# A nanobody against a Campylobacterota plasmid stabilization protein: design review

## The target and its site

The target was a plasmid stabilization system protein from Campylobacterota, possibly one domain of a longer chain. Proteins with this annotation are often toxins of toxin–antitoxin pairs.

Target sequence: MVYNIQYDPKALKQLKKLDKSIALLILDGIEEFASNPVLTKIKKLKTPFDGAYRLRICDYRVVFYQEDNLMLISKIAHRKDVYI

The binder was a nanobody of 119 residues, numbered here straight along the chain rather than by an antibody scheme.

Starting binder sequence: QVKLQESGGGLVQPGGSLRLSCASSVPISRINIMGWYRQAPGKQRELVAGITKRGMTVYADSVKGRFTISRDDAKNTVFLQMNSLTTEDTAVYYCNALAIRGGRVVHYWGQGTQVTVSS

Computed backbone of the complex, before any changes:
């Protein structure tokens, strides 16, 4: 695993609201990126979200911060609900 | 294009055990989620267990601690070990492969195997 993954409590709450199979798909996609980062799957975010990235998984978007070998998941939302 | 074949169903007494198998026509290492669903008469099909290609698992609350999903990538097979069965577990059990195709979730289904828990 290239990155250690941590989840913000708000991101965990967002996952709990999703259908179990969709939540599992998102978790798998996060784990896959952490072990084999593919830069075309992410977008670096601008001010005021400096230091954050957006990862695409199907119709969902994962916002995370990355520092050293840590990947902190801060938001998980459907692409229509992501205002960044 | 993904063909799935379940086996291992049957009649079992309450408290008993069964092990279901699902053989895949394609490498399961290429499938995002392999899983088991079940459908009892008059009910909607429900997720029982799922396993990702990296081994992360999810279970329905009603089966946690009694059922275990596992995978054998070399045999292209996914298993469901079912222990401490009750009559409420009686259903047709379906193997499922969840893949992303063209950015969309696609499900592939087996034909189902009957599990009957009865005295």
């Amino acid at each position: 695993m290239v990155y250690n993954i941590q989840y913000d409590p708000k991101a965990l709450k967002q996952l709990k609201k999703l259908d179990k199979s969709i939540a599992l798909l998102i978790l798998d996609g996060i784990e896959e990126f952490a072990s084999n980062p593919v830069l075309t799957k992410i977008k670096k975010l601008k001010t005021p979200f400096d230091g954050a990235y957006r990862l695409r998984i199907c119709d969902y978007r994962v916002v995370f911060y990355q520092e050293d070998n840590l990947m902190l998941i801060s938001k998980i939302a459907h692409r229509k609900d992501v205002y960044i | 294009q993904v063909k799935l074949q379940e086996s291992g169903g049957g009649l079992v007494q309450p408290g008993g055990s069964l092990r279901l198998s699902c053989a895949s026509s394609v490498p399961i290492s290429r499938i995002n989620i392999m899983g088991w669903y079940r459908q009892a008469p008059g009910k909607q099909r429900e997720l029982v267990a799922g396993i990702t290609k990296r081994g992360m698992t999810v279970y329905a609350d009603s089966v946690k601690g009694r059922f275990t999903i596992s995978r054998d990538d070399a045999k292209n097979t996914v298993f469901l070990q079912m222990n401490s069965l009750t009559t409420e577990d009686t259903a047709v059990y379906y193997c499922n492969a969840l893949a992303i195709r063209g950015g969309r979730v696609v499900h592939y289904w087996g034909q189902g195997t009957q599990v009957t828990v009865s005295s």

The site was mostly one target helix, from K20 to E32. It offered a greasy stretch (I22, L24, L25, L27) and an acidic end (D28, E31, E32). Beside it lay D19, the loop residues C58 and D59, and R79 from another helix. In the starting model, CDR1 covered L25 through N32 and I33. CDR2 reached L24 and the acidic end through T52, R54, M56 and V58, and CDR3 placed L98 and I100 near L25 and C58. Every structure and every verdict on binding below was computed; nothing was measured in a laboratory.

## CDR1 and CDR3 around L25

The first mutant combined I to V at position 33 with R to T at position 104. In CDR1, I33 had packed against the target's L24 and L25; in CDR3, R104 had only grazed C58. Together the two mutations were predicted to render the binder more potent at binding the target, and the double mutant became the reference. V33 kept L25 but gave up L24, as might be expected of a shorter side chain, and T104 sat loosely near D59. Elsewhere, L98 gained S21 and V105 gained I22, while M56 lost L24. This mixed picture does not explain the gain, and it cannot be assigned to either mutation alone.

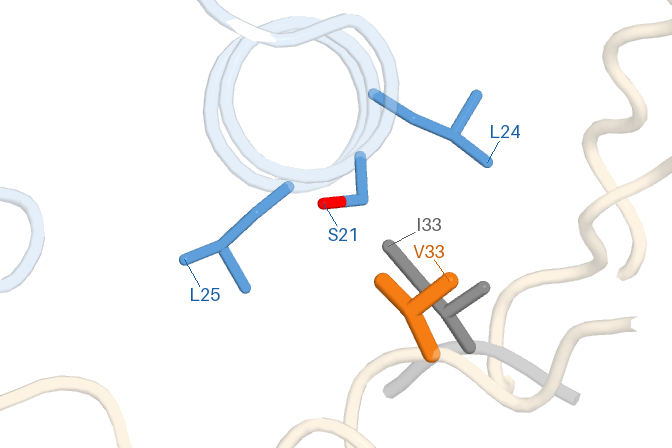
I to V at position 33, with the old side chain in gray, the new one in orange and the target's S21, L24 and L25 in blue. Each close-up shows one of several predicted models, with close polar atoms joined by dashes; the text counts only contacts that most of the models share.

The next mutant carried L to F at position 98 in CDR3, where L98 had rested on the target's S21 and L25. With this mutation, binding was predicted to come out weaker than for the reference, which stayed as it was. The model gave no trustworthy placement for F98, so there were no new contacts to read. A plausible reason is size: the bulkier aromatic ring may not have fitted where leucine did.

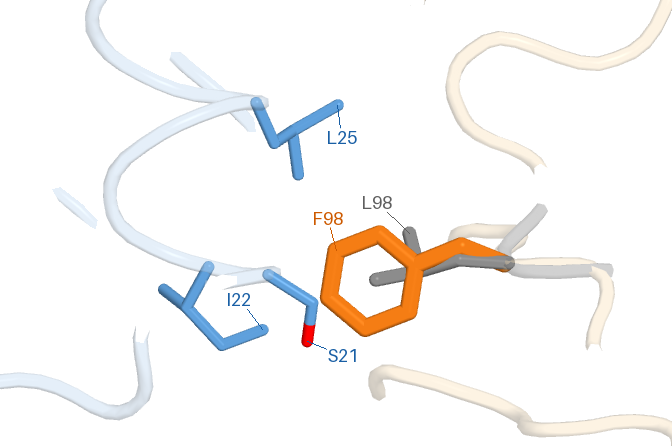
L to F at position 98, with the mutant laid onto the earlier design's pose beside the target's S21, I22 and L25.

## CDR2 at the acidic end, with its CDR1 and CDR3 neighbors

The mutations evaluated next were R to Q at position 54 and T to R at position 104. R54, in CDR2, had lain against the target's D28 and E32, with a salt bridge to D28 and a hydrogen bond to S35. T104 had made only loose contact with D59. The resulting binder was predicted to be looser on the target than the reference, so neither mutation was kept. Q54 was left with slight contacts to D28 and E31, and R104 sat near C58 without settling on it. T52 also lost its hydrogen bond to D28, although V33 regained L24 and the binder's K53 formed a salt bridge with E32. Glutamine carries no charge to pair with D28, which probably contributed, but the two mutations were not separated.

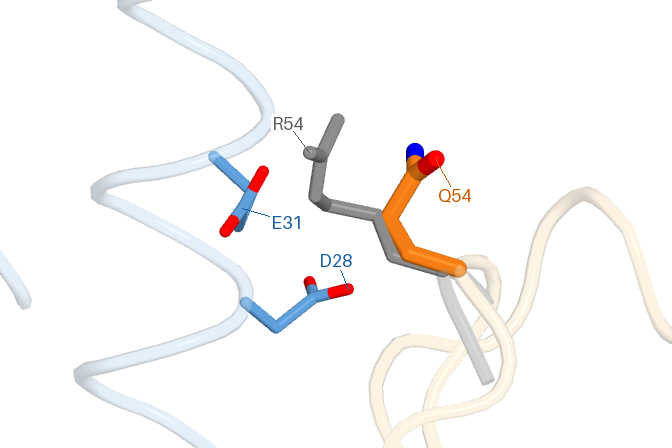
R to Q at position 54, with the old binder laid onto the new pose near the target's D28 and E31.

Another double mutant paired V to R at position 33 with Y to Q at position 59. V33 had packed on the target's L25, while Y59, at the far end of CDR2, had lightly touched K20. A quick pass on the pair: it was predicted to hurt binding badly, and the reference was unchanged. Neither new residue could be placed with confidence. A charged arginine facing leucines is a likely liability, but the loss belongs to the pair and Y59 may have had a share in it.

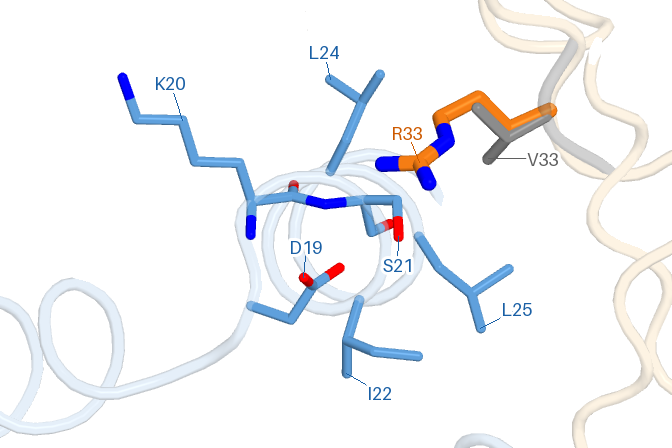
V to R at position 33, with the mutant laid onto the earlier design's pose near the target's D19, K20, S21, I22, L24 and L25.

Then came I to H at position 51 with G to A at position 103. I51, in CDR2, had been a marginal neighbor of the target's L24, and G103, in CDR3, had been similarly peripheral to C58 and D59. Regarding the target, this mutant was predicted to be a worse binder than the reference, and it was set aside. H51 and A103 kept the same light contacts as the residues they replaced, so the contacts do not explain the result or show which mutation was responsible.

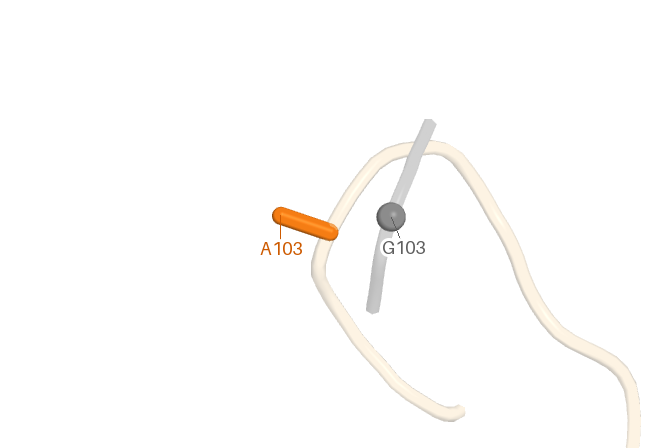
G to A at position 103, where no target residue was close enough to be drawn.

## CDR1 and CDR3 between D19, L25 and C58

N to L at position 32 came next, in CDR1, where N32 had packed its polar side chain on the target's L25. The mutation was predicted to render the binder far more potent at binding the target, and L32 entered the reference. L32 covered both L25 and C58. Around it, the side chain of R54 gained a hydrogen bond to the backbone of D28, M56 regained L24, and L98 reached I22, while V105 let I22 go. The simplest inference is that an apolar side chain suited this greasy spot better than a polar one.

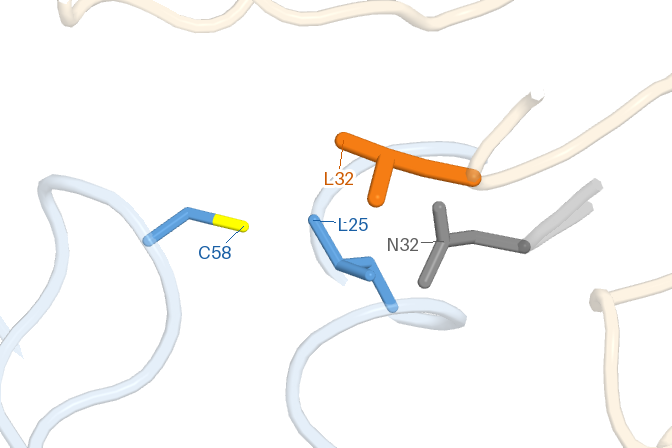
N to L at position 32, with the target's L25 and C58.

In CDR3, the following mutant had H to N at position 107, where H107 had lightly touched the target's D19 and S21. With this mutation, binding was predicted to come out about equal to the reference, which was retained. N107 formed a hydrogen bond to D19. The binder's Y37 and N96 gained hydrogen bonds to S21, Y37 to its backbone, and L98 packed on L25 again. One polar residue had replaced another at the rim, and the extra hydrogen bonds brought no predicted advantage.

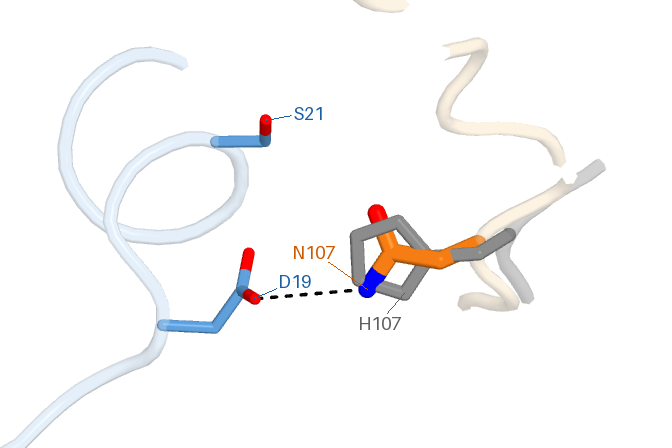
H to N at position 107, with the target's D19 and S21.

I to V at position 100 was evaluated next, also in CDR3, where I100 had packed on the target's C58. The resulting binder was predicted to be as tight on the target as the reference, and I100 was kept. V100 made only a light contact with C58. Both side chains are apolar, and the small loss of bulk seems to have been tolerated here.

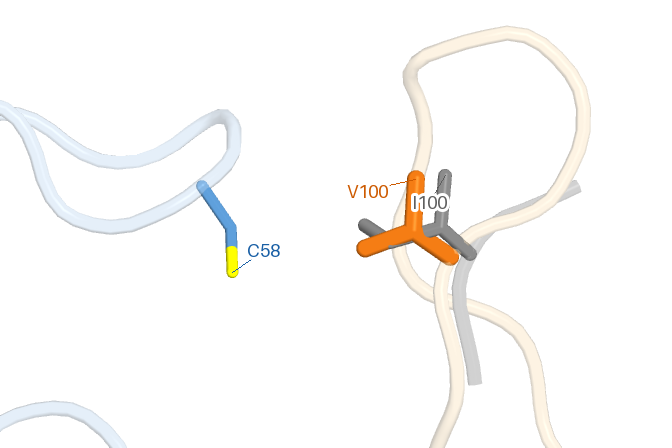
I to V at position 100, with the target's C58.

## CDR2 and CDR1 over L24 and L25

A quick pass on T to N at position 57, in CDR2, where T57 had only skimmed the target's L24: the mutation was predicted to be binding-neutral, and T57 remained. N57 held the same slight contact. With so little touching the target before or after, a flat result is unsurprising.

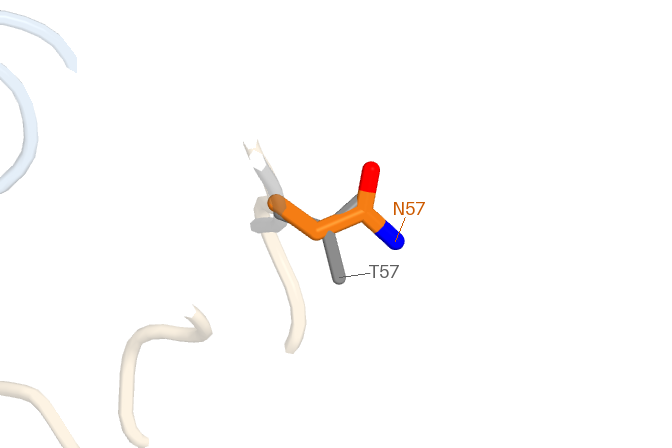
T to N at position 57, where no target residue was close enough to be drawn.

Position 32 was then revisited with L to I, starting from an L32 that packed on the target's L25 and C58. The I32 mutant was predicted to be a far worse binder of the target than the reference, so L32 stayed. I32 still packed on L25 but lost C58. Leucine and isoleucine are equally greasy and have the same number of atoms, so side-chain shape is the likely difference.

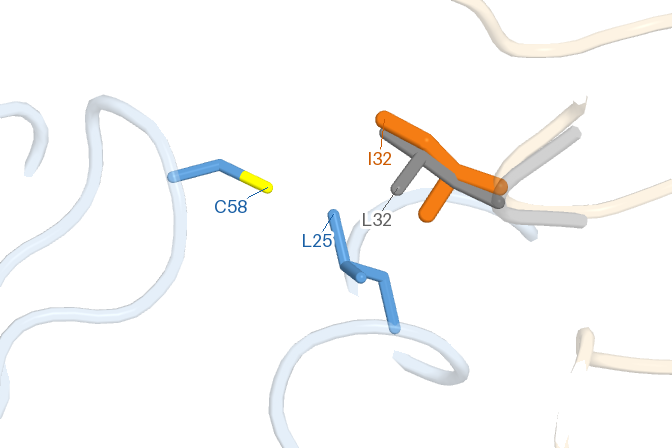
L to I at position 32, with the target's L25 and C58.

At position 56 in CDR2, the mutation was M to G. M56 had spread across the target's L24, L27, D28 and E31. Removing its side chain was predicted to render the binder far less potent at binding the target, and M56 was retained. G56 kept only faint contacts with L24 and D28. Glycine has no side chain with which to fill that space, which probably accounts for much of the loss.

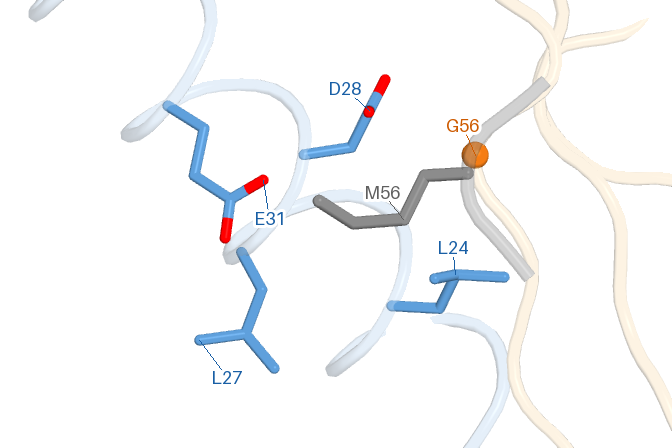
M to G at position 56, with the target's L24, L27, D28 and E31.

T to Y at position 52 followed, also in CDR2. T52 had packed on the target's L24 and D28, with a hydrogen bond to D28. With the mutation, binding was predicted to come out far weaker than for the reference, which did not change. Y52 had no reliable modelled position. Tyrosine is much larger than threonine, so crowding is a reasonable suspicion, though the model cannot confirm it.

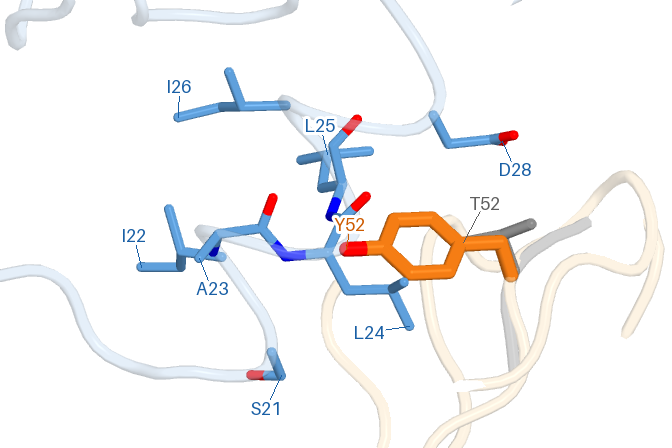
T to Y at position 52, with the mutant laid onto the earlier design's pose near the target's S21, I22, A23, L24, L25, I26 and D28.

## CDR3 at the C58–D59 loop

The next mutant joined T to R at position 104 with V to P at position 105. T104 had been a loose neighbor of the target's D59 and R79, whereas V105 had packed on C58 and made a backbone hydrogen bond to D59. The double mutant was predicted to be as tight a binder of the target as the reference, and the reference was left alone. R104 stayed loosely near D59. P105 moved its packing to I22 and lost the hydrogen bond, L32 and I100 both lost C58, and V33 gained S21. New contacts may have offset lost ones, but opposing effects of the two mutations cannot be excluded.

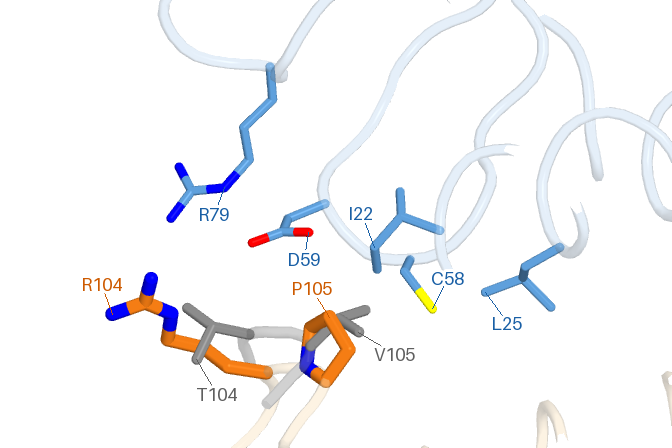
T to R at position 104 and V to P at position 105, with the target's I22, L25, C58, D59 and R79.

## CDR2 and CDR1 along the helix

V to L at position 58 returned to CDR2, where V58 had packed on the target's L24. A quick pass on this mutation: it was predicted to help binding, and L58 joined the reference. L58 packed on L24 and also on K20. The longer apolar side chain probably covered more of the helix.

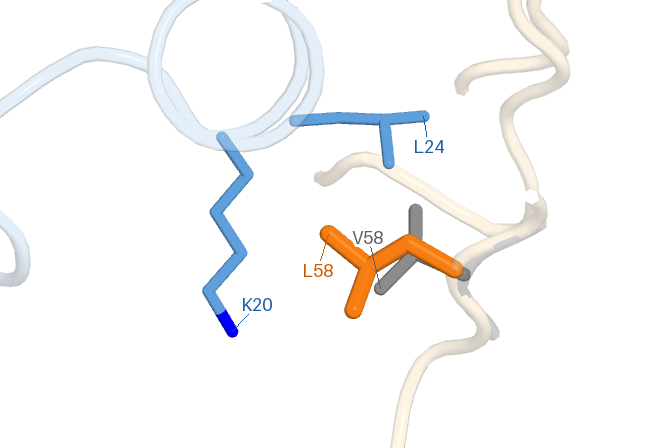
V to L at position 58, with the target's K20 and L24.

Position 32 came up again, this time as L to Y, replacing the leucine that covered the target's L25 and C58. Regarding the target, the Y32 mutant was predicted to be a worse binder than the reference, and L32 was kept. Y32 packed on the same two residues, so the contacts do not account for the drop. Tyrosine's larger, partly polar side chain may simply have suited the spot less well.

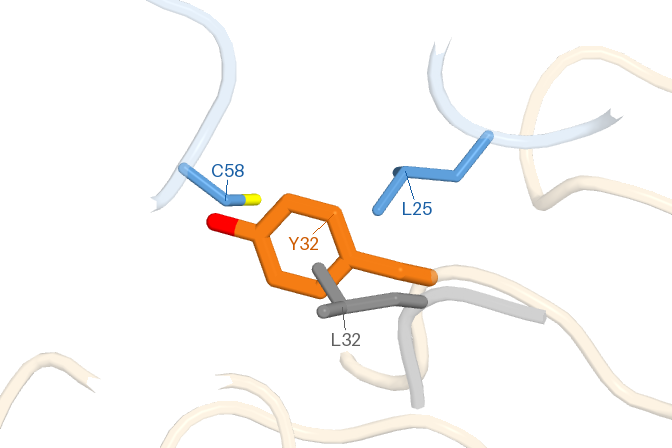
L to Y at position 32, with the target's L25 and C58.

Finally, R to Y was made at position 54. R54 had packed on the target's D28 and E32, with a salt bridge to D28 and a side-chain hydrogen bond to the backbone of D28. The mutation was predicted to render the binder far less potent at binding the target, and R54 stayed. Y54 kept its packing on D28 but lost E32, the salt bridge and the hydrogen bond. Tyrosine has no positive charge to offer this acidic end, a likely reason for the loss.

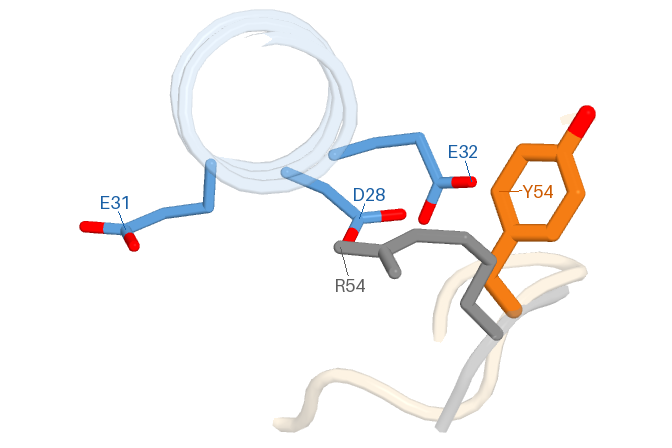
R to Y at position 54, with the target's D28, E31 and E32.

The best design was therefore the reference carrying V33, T104, L32 and L58, predicted to bind far better than the starting binder.

Final binder sequence: QVKLQESGGGLVQPGGSLRLSCASSVPISRILVMGWYRQAPGKQRELVAGITKRGMTLYADSVKGRFTISRDDAKNTVFLQMNSLTTEDTAVYYCNALAIRGGTVVHYWGQGTQVTVSS

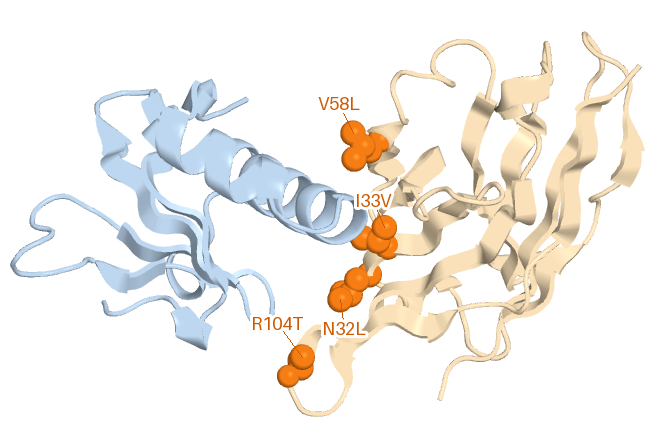
The whole final complex, with the target in pale blue, the binder in pale orange and the side chains that differ from the start as orange spheres.

## What this target favors in a binder

The predictions favor a greasy center with a positive charge at the acidic end. At position 32, leucine was preferred over asparagine, isoleucine and tyrosine, so both apolar character and shape appear to matter over L25 and C58. At position 58, leucine was preferred over valine beside L24 and K20. Position 56 needs a real side chain: methionine served well and glycine did not.

At position 54, arginine is the choice to keep, facing D28 and E32. Tyrosine there was predicted to be costly on its own, and glutamine was part of a losing pair. T52 should stay small, since tyrosine was strongly disfavored, and L98 should not become phenylalanine. At position 33, valine was part of a gain and arginine part of a large loss, so an apolar residue is the safer choice, though neither effect was isolated.

The rim is more forgiving. Positions 57, 100 and 107 each accepted the one conservative change tried. Positions 104 and 105 tolerated a joint change, but T104's own contribution remains unresolved. The pair at 51 and 103 is best left alone until its members are tested separately.